# Substitutions in a nanobody against a DUF3168 domain-containing protein

The starting design is a 113-residue nanobody modelled against a DUF3168 domain-containing protein from Armatimonadota, where it lies across several strands and their adjoining loops. Nothing here is measured in the laboratory: both the structures and the effects of substitutions are computed.

Target sequence: MPVETLAAARWLYNVLTTDSQLAALCGSRVFQYRVPASEAFPVVVFQMQAASLDLRADNRRVASKASYACKAIRKGNDFVSLAPIARRIDALLEMQSGTNQDGVVATCTRDFPLEYLERTDEGDDYAHLGGVYRLLIVGA

Starting design: QVQLQESGGGLVQAGGSLRLSCAASGNISSIPFMGWYRQAPGKEREFVAAITLGGILIYADSVKGRFTISRDNAKNTVYLQMNSLKPEDTAVYYCASNFDDYWGQGTQVTVSS

A model of the two together, with the target as the first chain:
Amino acid sequence: MPVETLAAARWLYNVLTTDSQLAALCGSRVFQYRVPASEAFPVVVFQMQAASLDLRADNRRVASKASYACKAIRKGNDFVSLAPIARRIDALLEMQSGTNQDGVVATCTRDFPLEYLERTDEGDDYAHLGGVYRLLIVGA
Amino acid sequence: QVQLQESGGGLVQAGGSLRLSCAASGNISSIPFMGWYRQAPGKEREFVAAITLGGILIYADSVKGRFTISRDNAKNTVYLQMNSLKPEDTAVYYCASNFDDYWGQGTQVTVSS
Repeated sequence: MPVETLAAARWLYNVLTTDSQLAALCGSRVFQYRVPASEAFPVVVFQMQAASLDLRADNRRVASKASYACKAIRKGNDFVSLAPIARRIDALLEMQSGTNQDGVVATCTRDFPLEYLERTDEGDDYAHLGGVYRLLIVGA
Repeated sequence: QVQLQESGGGLVQAGGSLRLSCAASGNISSIPFMGWYRQAPGKEREFVAAITLGGILIYADSVKGRFTISRDNAKNTVYLQMNSLKPEDTAVYYCASNFDDYWGQGTQVTVSS
């Protein structure tokens, strides 16, 4: 696991869990990759997409580019109720930066929106709304 | 779409200075970061420097202290001030933006010994 990936995940978690407006909308229910089985909805989930590219010089990694999906999820086919959450996520991430013990997120920008309906094997629907965000990361 | 135009390259003696410019134009509202890469003959393209919209600066170690990147957001232009140039800095310098989605045509920098 590159240290740059840890810097990105820490930054995303901290930004999404410390914002009072987002907490009012989803109770600070922010998870990486998986939502606990009995969790209340709506929730926010973020996860790294595949394929990260390094910025290299002098045979060394200087920085990394990574993509993260970051989205709000709720039960049912109800994207309209997710819109305020998705808008707040975008406001917190778009063109933003931050430093933590693992490195620097030098910038973050939405590459494209995400919107889709998930159907489980049990026939339950989950609406997903958010974006894929590109991060420029410098390790500590 | 974004268009990038480099200028300011040329021939200079070792120890000299050059200032490169990269002007961005087209359908843009904000550019999250812009930067410079370089490619010497027979070598792979390598990162040189970048500046984000928020003012965070990133440099390759080989240019730290000699090169300074700056940005004029009103003009959507980045500058690379290159001081104390060395023959090893000889390369085509490329401007790139938006996570390297857009690239300029390149400008030649040649440093003679």

Residues are numbered sequentially along each chain, without an antibody numbering scheme. In the binder's CDR3, Phe99 rests among target Lys65, Thr107, Thr109, Arg134, Leu135 and Leu136, while its neighbours Asp100 and Asp101 form salt bridges with Lys65 and Arg134, respectively. In CDR1, Pro32 meets target Met95 and Thr109, and Phe33 meets target Leu136. CDR2 lays Thr52, Ile56 and Ile58 over a patch comprising target Ala106, Thr107, Leu136 and Val138.

The framework also takes part. Its Phe47 lies against target Leu55 and Val62 and pairs its backbone with that of Arg56. Binder Glu46 and Ser62 hydrogen-bond to target Asp58, although Glu46 brings a like charge close, and binder Asp61 forms a salt bridge with target Arg60. This design is the first parent, and it is replaced only when a candidate ranks above it.

## F33A

What F33A produces is weaker predicted binding. Phe33 leans on target Leu136, whereas alanine only grazes Thr107. Other contacts rearrange, with binder Ile56 moving from target Ala106 to Val104 and Phe47 leaving target Leu55. The ring may therefore help to seat the wider interface.

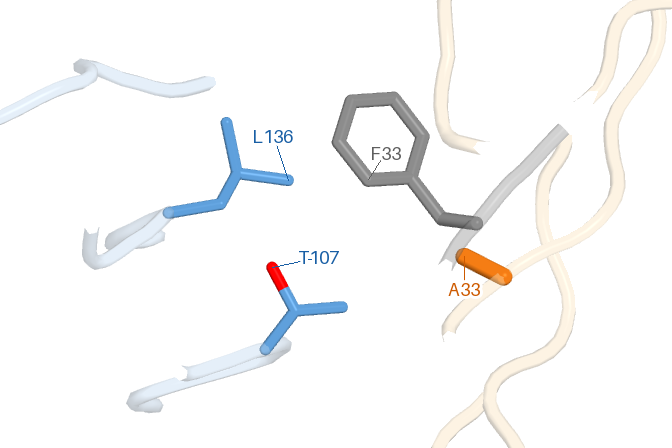
F33A beside target Thr107 and Leu136, with the old side chain gray, the new one orange and target residues blue. Only one of the repeated predictions is pictured each time, with dashes for its possible hydrogen bonds; the text counts only contacts that most of the models share.

## P32E

Carrying P32E, the binder forms a predicted interaction far weaker than the parent's. Proline fits against target Met95 and Thr109, but the glutamate variant cannot be placed reliably. A flexible, charged side chain is plausibly a poor replacement for a compact nonpolar ring that also restrains CDR1.

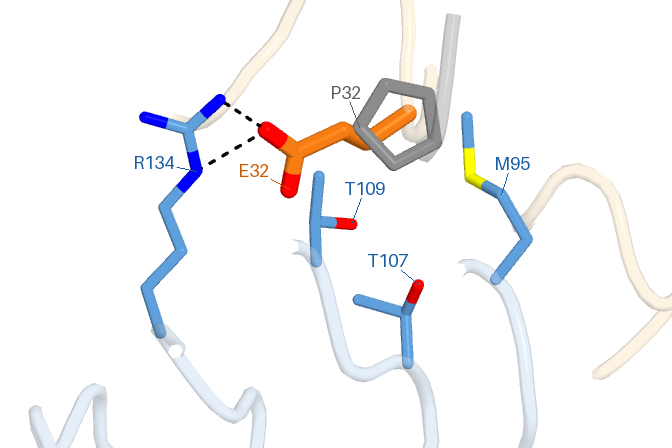
P32E with target Met95, Thr107, Thr109 and Arg134.

## I58L and D101E

The binder bearing I58L and D101E is predicted to engage the target far less tightly than the parent does. Originally, Ile58 touches target Leu136 and Val138, and Asp101 pairs with target Arg134; no dependable arrangement emerges for the candidate. Both substitutions preserve chemical character, which suggests a sensitivity to shape or reach, but either could be responsible.

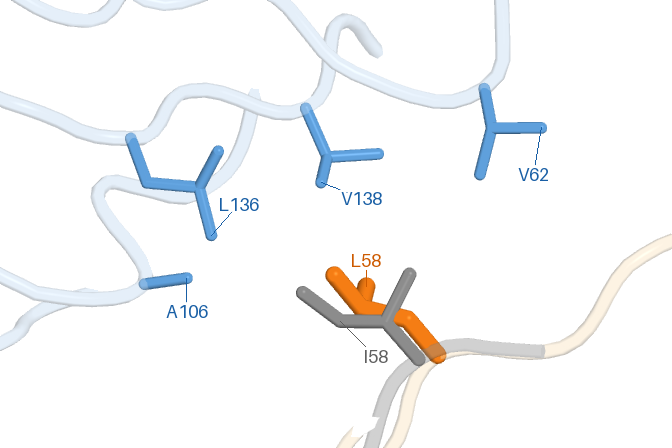
I58L with target Val62, Ala106, Leu136 and Val138.

## F33L

Our calculations indicate that F33L strongly disfavors complex formation. The binder's position becomes too uncertain to tell whether leucine inherits the contact with target Leu136. Since leucine is nonpolar but lacks a flat ring, hydrophobicity alone appears insufficient here.

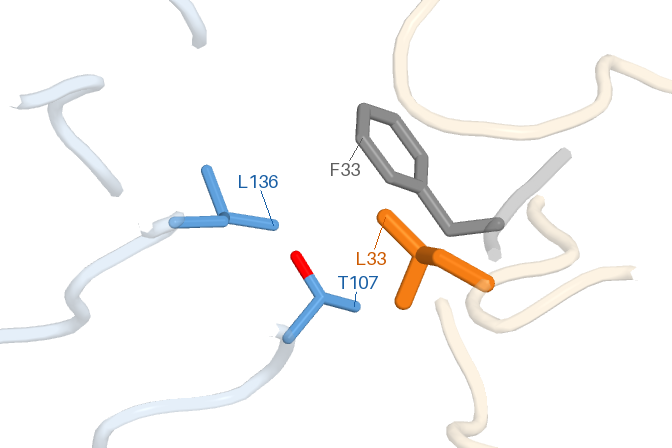
F33L beside target Thr107 and Leu136.

## D101Y

The D101Y variant is dropped, with much worse predicted binding. Neutral, bulky tyrosine cannot reproduce the aspartate's salt bridge to target Arg134. That loss is a likely cause, although the modelled complex is too doubtful to confirm it.

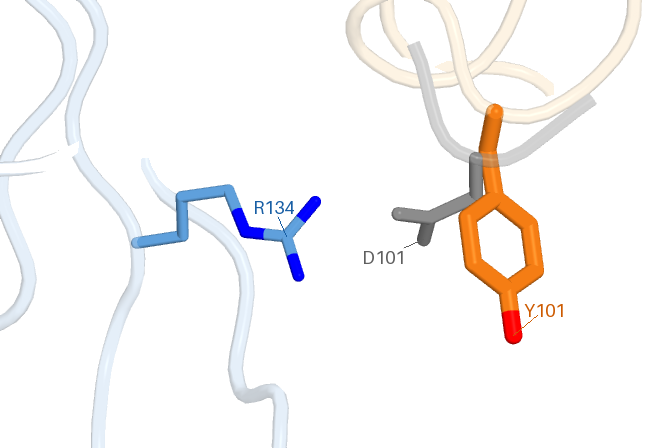
D101Y beside target Arg134.

## T52N and D100T

Together, T52N and D100T produce far weaker computed binding. In the parent, Thr52 sits on target Ala106 and Thr107, and Asp100 pairs with target Lys65. The substitutions remove a methyl-bearing branch from the first site and a charge from the second. Their effects cannot be separated, and the new contacts are unresolved.

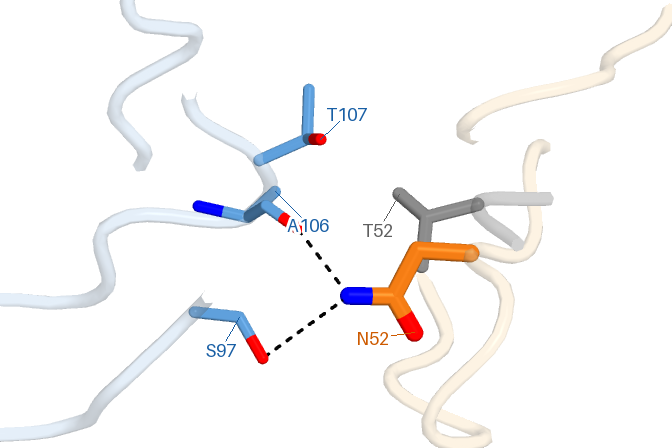
T52N with target Ser97, Ala106 and Thr107.

## G54R

With G54R, the predicted interaction is stronger than the parent's. Glycine at this CDR2 position has no lasting contact, whereas arginine hydrogen-bonds to target Gln96 and the backbone of Met95. Binder Leu53 also settles against Met95. A long hydrogen-bond donor seems to extend the interface onto this target loop, and G54R is carried forward.

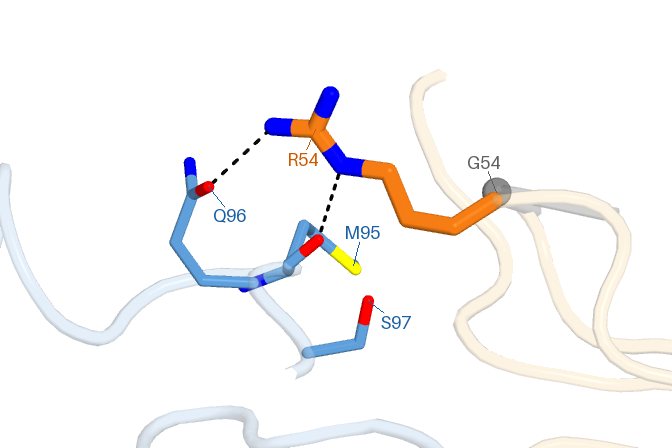
G54R with target Met95, Gln96 and Ser97.

## R54L

The binder bearing R54L is expected to hold the target less tightly than the new parent does. Leucine touches target Gln96, but its side chain cannot form arginine's hydrogen bonds. Binder Thr52 also leaves target Thr107, and Phe99 leaves target Thr109. Nonpolar contact apparently does not compensate.

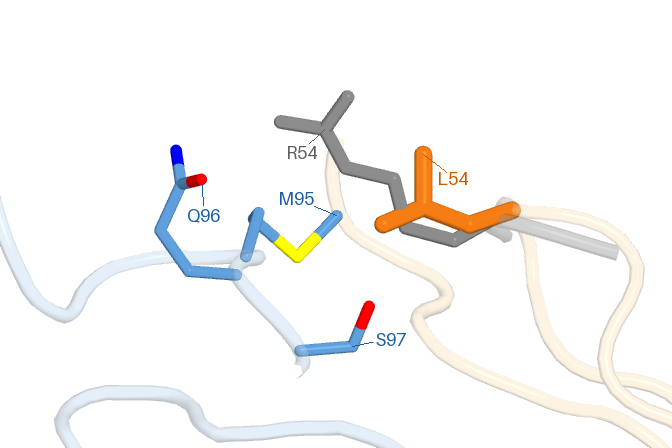
R54L with target Met95, Gln96 and Ser97.

## P32Y

The calculations indicate that P32Y greatly disfavors association. Proline's fit against target Met95 and Thr109 gives way to a complex with no well-defined geometry. As both tyrosine and glutamate fare badly, the position probably depends on proline's small size or backbone constraint.

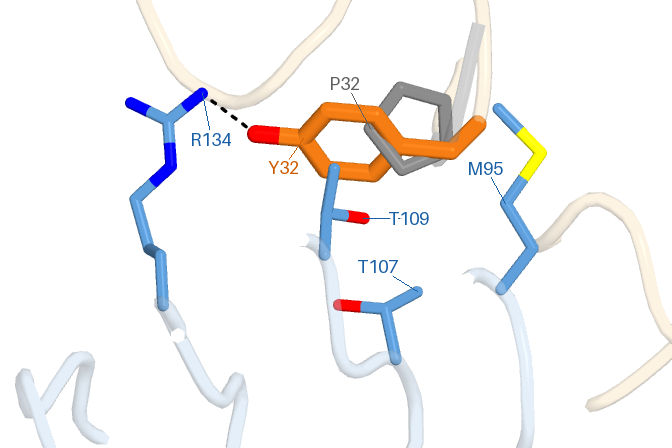
P32Y with target Met95, Thr107, Thr109 and Arg134.

## F99D

The F99D variant is set aside because its predicted binding is worse. Aspartate exchanges the ring's broad contact across the target strands for a salt bridge with Arg134. Meanwhile, binder Asp101 loses its own bridge to that arginine, and Ile58 parts from target Leu136. The new charge pair thus appears merely to replace an existing one, at the cost of packing.

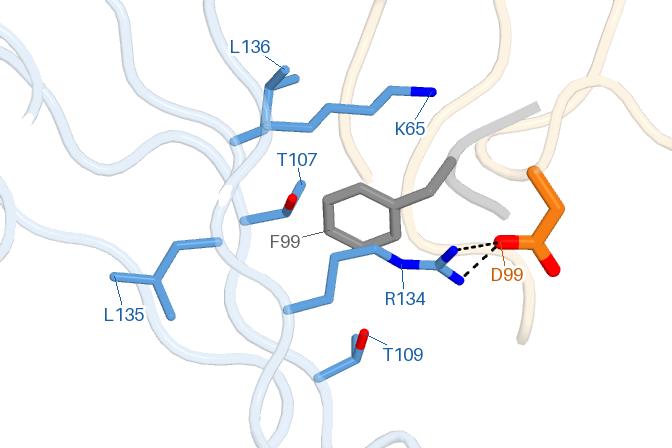
F99D with target Lys65, Thr107, Thr109, Arg134, Leu135 and Leu136.

## R54M

What R54M produces is weaker modelled binding. Methionine only brushes target Met95 and Ser97, and the hydrogen bonds to Met95 and Gln96 disappear. Arginine's advantage over this similarly flexible residue probably lies in its polar tip.

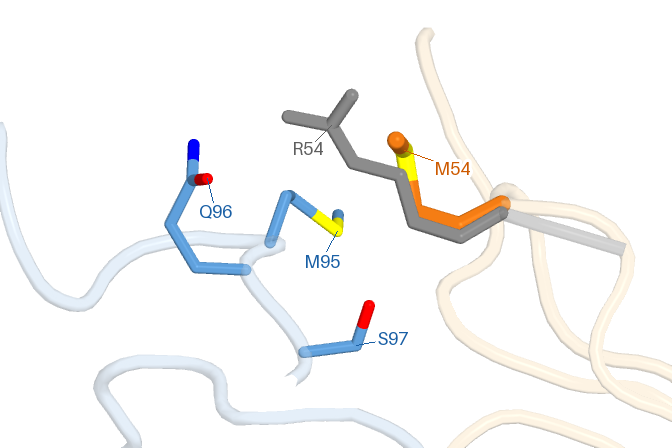
R54M with target Met95, Gln96 and Ser97.

## R54Y

Carrying R54Y, the binder has a far weaker computed interaction than the parent. No trustworthy placement shows whether anything replaces arginine's bonds to target Met95 and Gln96. Tyrosine can donate a hydrogen bond, but its rigid ring may be hard to accommodate beside this loop.

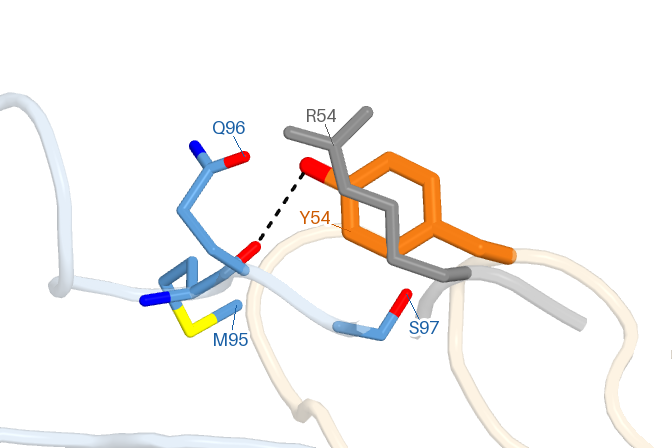
R54Y with target Met95, Gln96 and Ser97.

## F33L in the Arg54 parent

The binder bearing F33L, now alongside Arg54, is predicted to engage far less tightly than the parent. This time its contacts can be read: leucine retains target Leu136 and adds Thr107. However, binder Arg54 loses its bond to the target Met95 backbone, Glu46 leaves target Ala57, and Ile56 shifts from target Ala106 to Val104. Leucine seems to fit locally while unsettling the binder elsewhere.

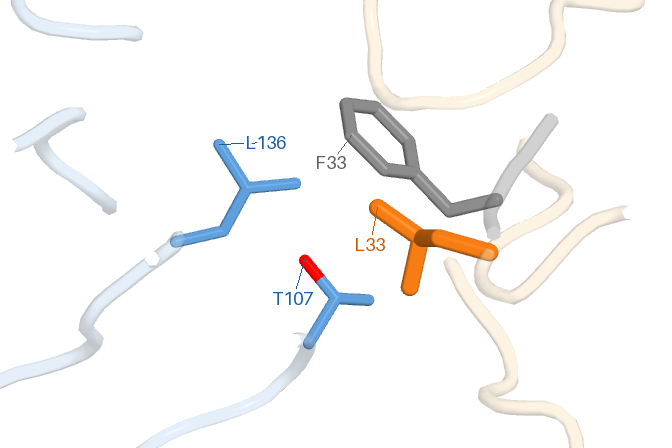
F33L with target Thr107 and Leu136.

## N98E

Our calculations show N98E strongly disfavoring the complex. Asn98, in CDR3, scarcely reaches target Arg134, whereas glutamate forms a salt bridge with target Lys65. Binder Asp100 loses that same partner, and Ile58 and Phe99 lose target Leu136 and Leu135, respectively, although Arg54 gains contact with target Ser97. As with F99D, an added acid appears to compete with one already in place.

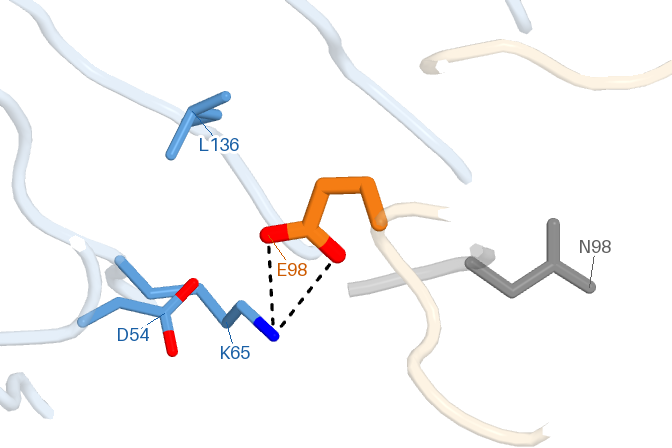
N98E with target Asp54, Lys65 and Leu136.

## F33Y

The F33Y variant is kept, with better predicted binding, so the parent now carries Tyr33 and Arg54. Tyrosine rests on target Leu136 just as phenylalanine does. This agrees with a preference for an aromatic ring, but the contacts do not explain the benefit of the hydroxyl.

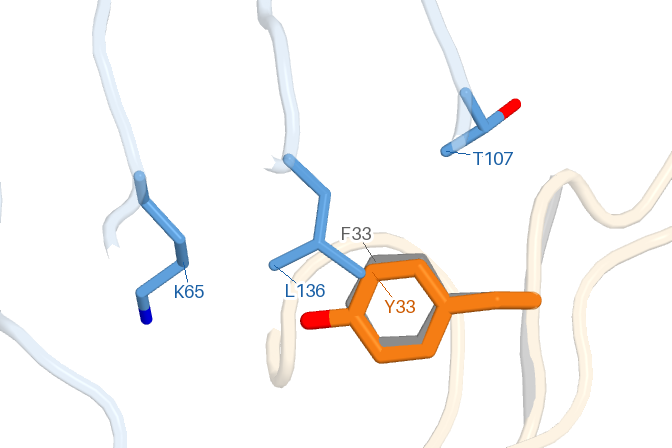
F33Y with target Lys65, Thr107 and Leu136.

## L53H and R54G

What L53H and R54G jointly produce is tighter predicted binding, and both are retained. Histidine keeps leucine's contact with target Met95, glycine gives up arginine's hydrogen bonds, and binder Pro32 loses a contact with target Thr107. These changes do not account for the gain. Histidine's ring may suit the methionine, with glycine letting CDR2 adjust, but neither substitution is tested alone in this parent.

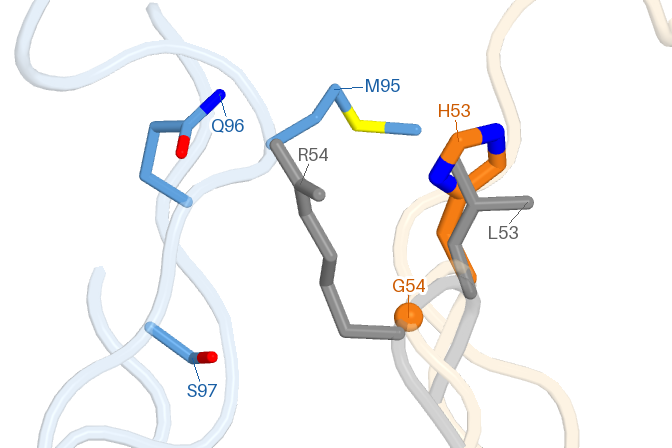
L53H and R54G with target Met95, Gln96 and Ser97.

## The final design and the target's preferences

The best design overall differs from the start by F33Y and L53H, with glycine again at position 54. It ranks far above the starting design, and its interface is predicted with confidence.

Final design: QVQLQESGGGLVQAGGSLRLSCAASGNISSIPYMGWYRQAPGKEREFVAAITHGGILIYADSVKGRFTISRDNAKNTVYLQMNSLKPEDTAVYYCASNFDDYWGQGTQVTVSS

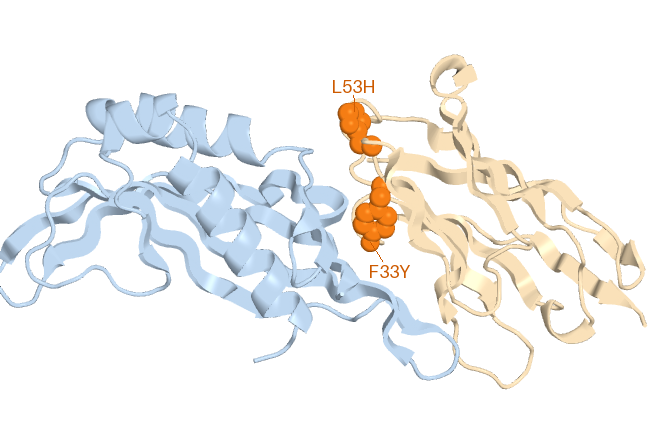
The whole final complex, with the target pale blue, the binder pale orange and side chains that differ from the start as orange spheres.

The predictions favor a binder that covers the strands around target Leu136 with aromatic residues, phenylalanine at 99 and preferably tyrosine at 33, and keeps proline at 32. They favor retaining Asp100 and Asp101 opposite target Lys65 and Arg134, along with the branched Thr52 and Ile58, although only Asp101 among these four is varied alone. The framework contacts around binder Phe47 persist in the final design but are not tested by substitution.

Beside the target's Met95 loop, the preferred binder pair is His53 with Gly54. When position 53 is leucine, arginine at 54 ranks above glycine, leucine, methionine and tyrosine. The predictions disfavor aliphatic residues at 33, large or charged residues at 32, and added acids at 98 or 99, which appear to compete for target charges that are already paired.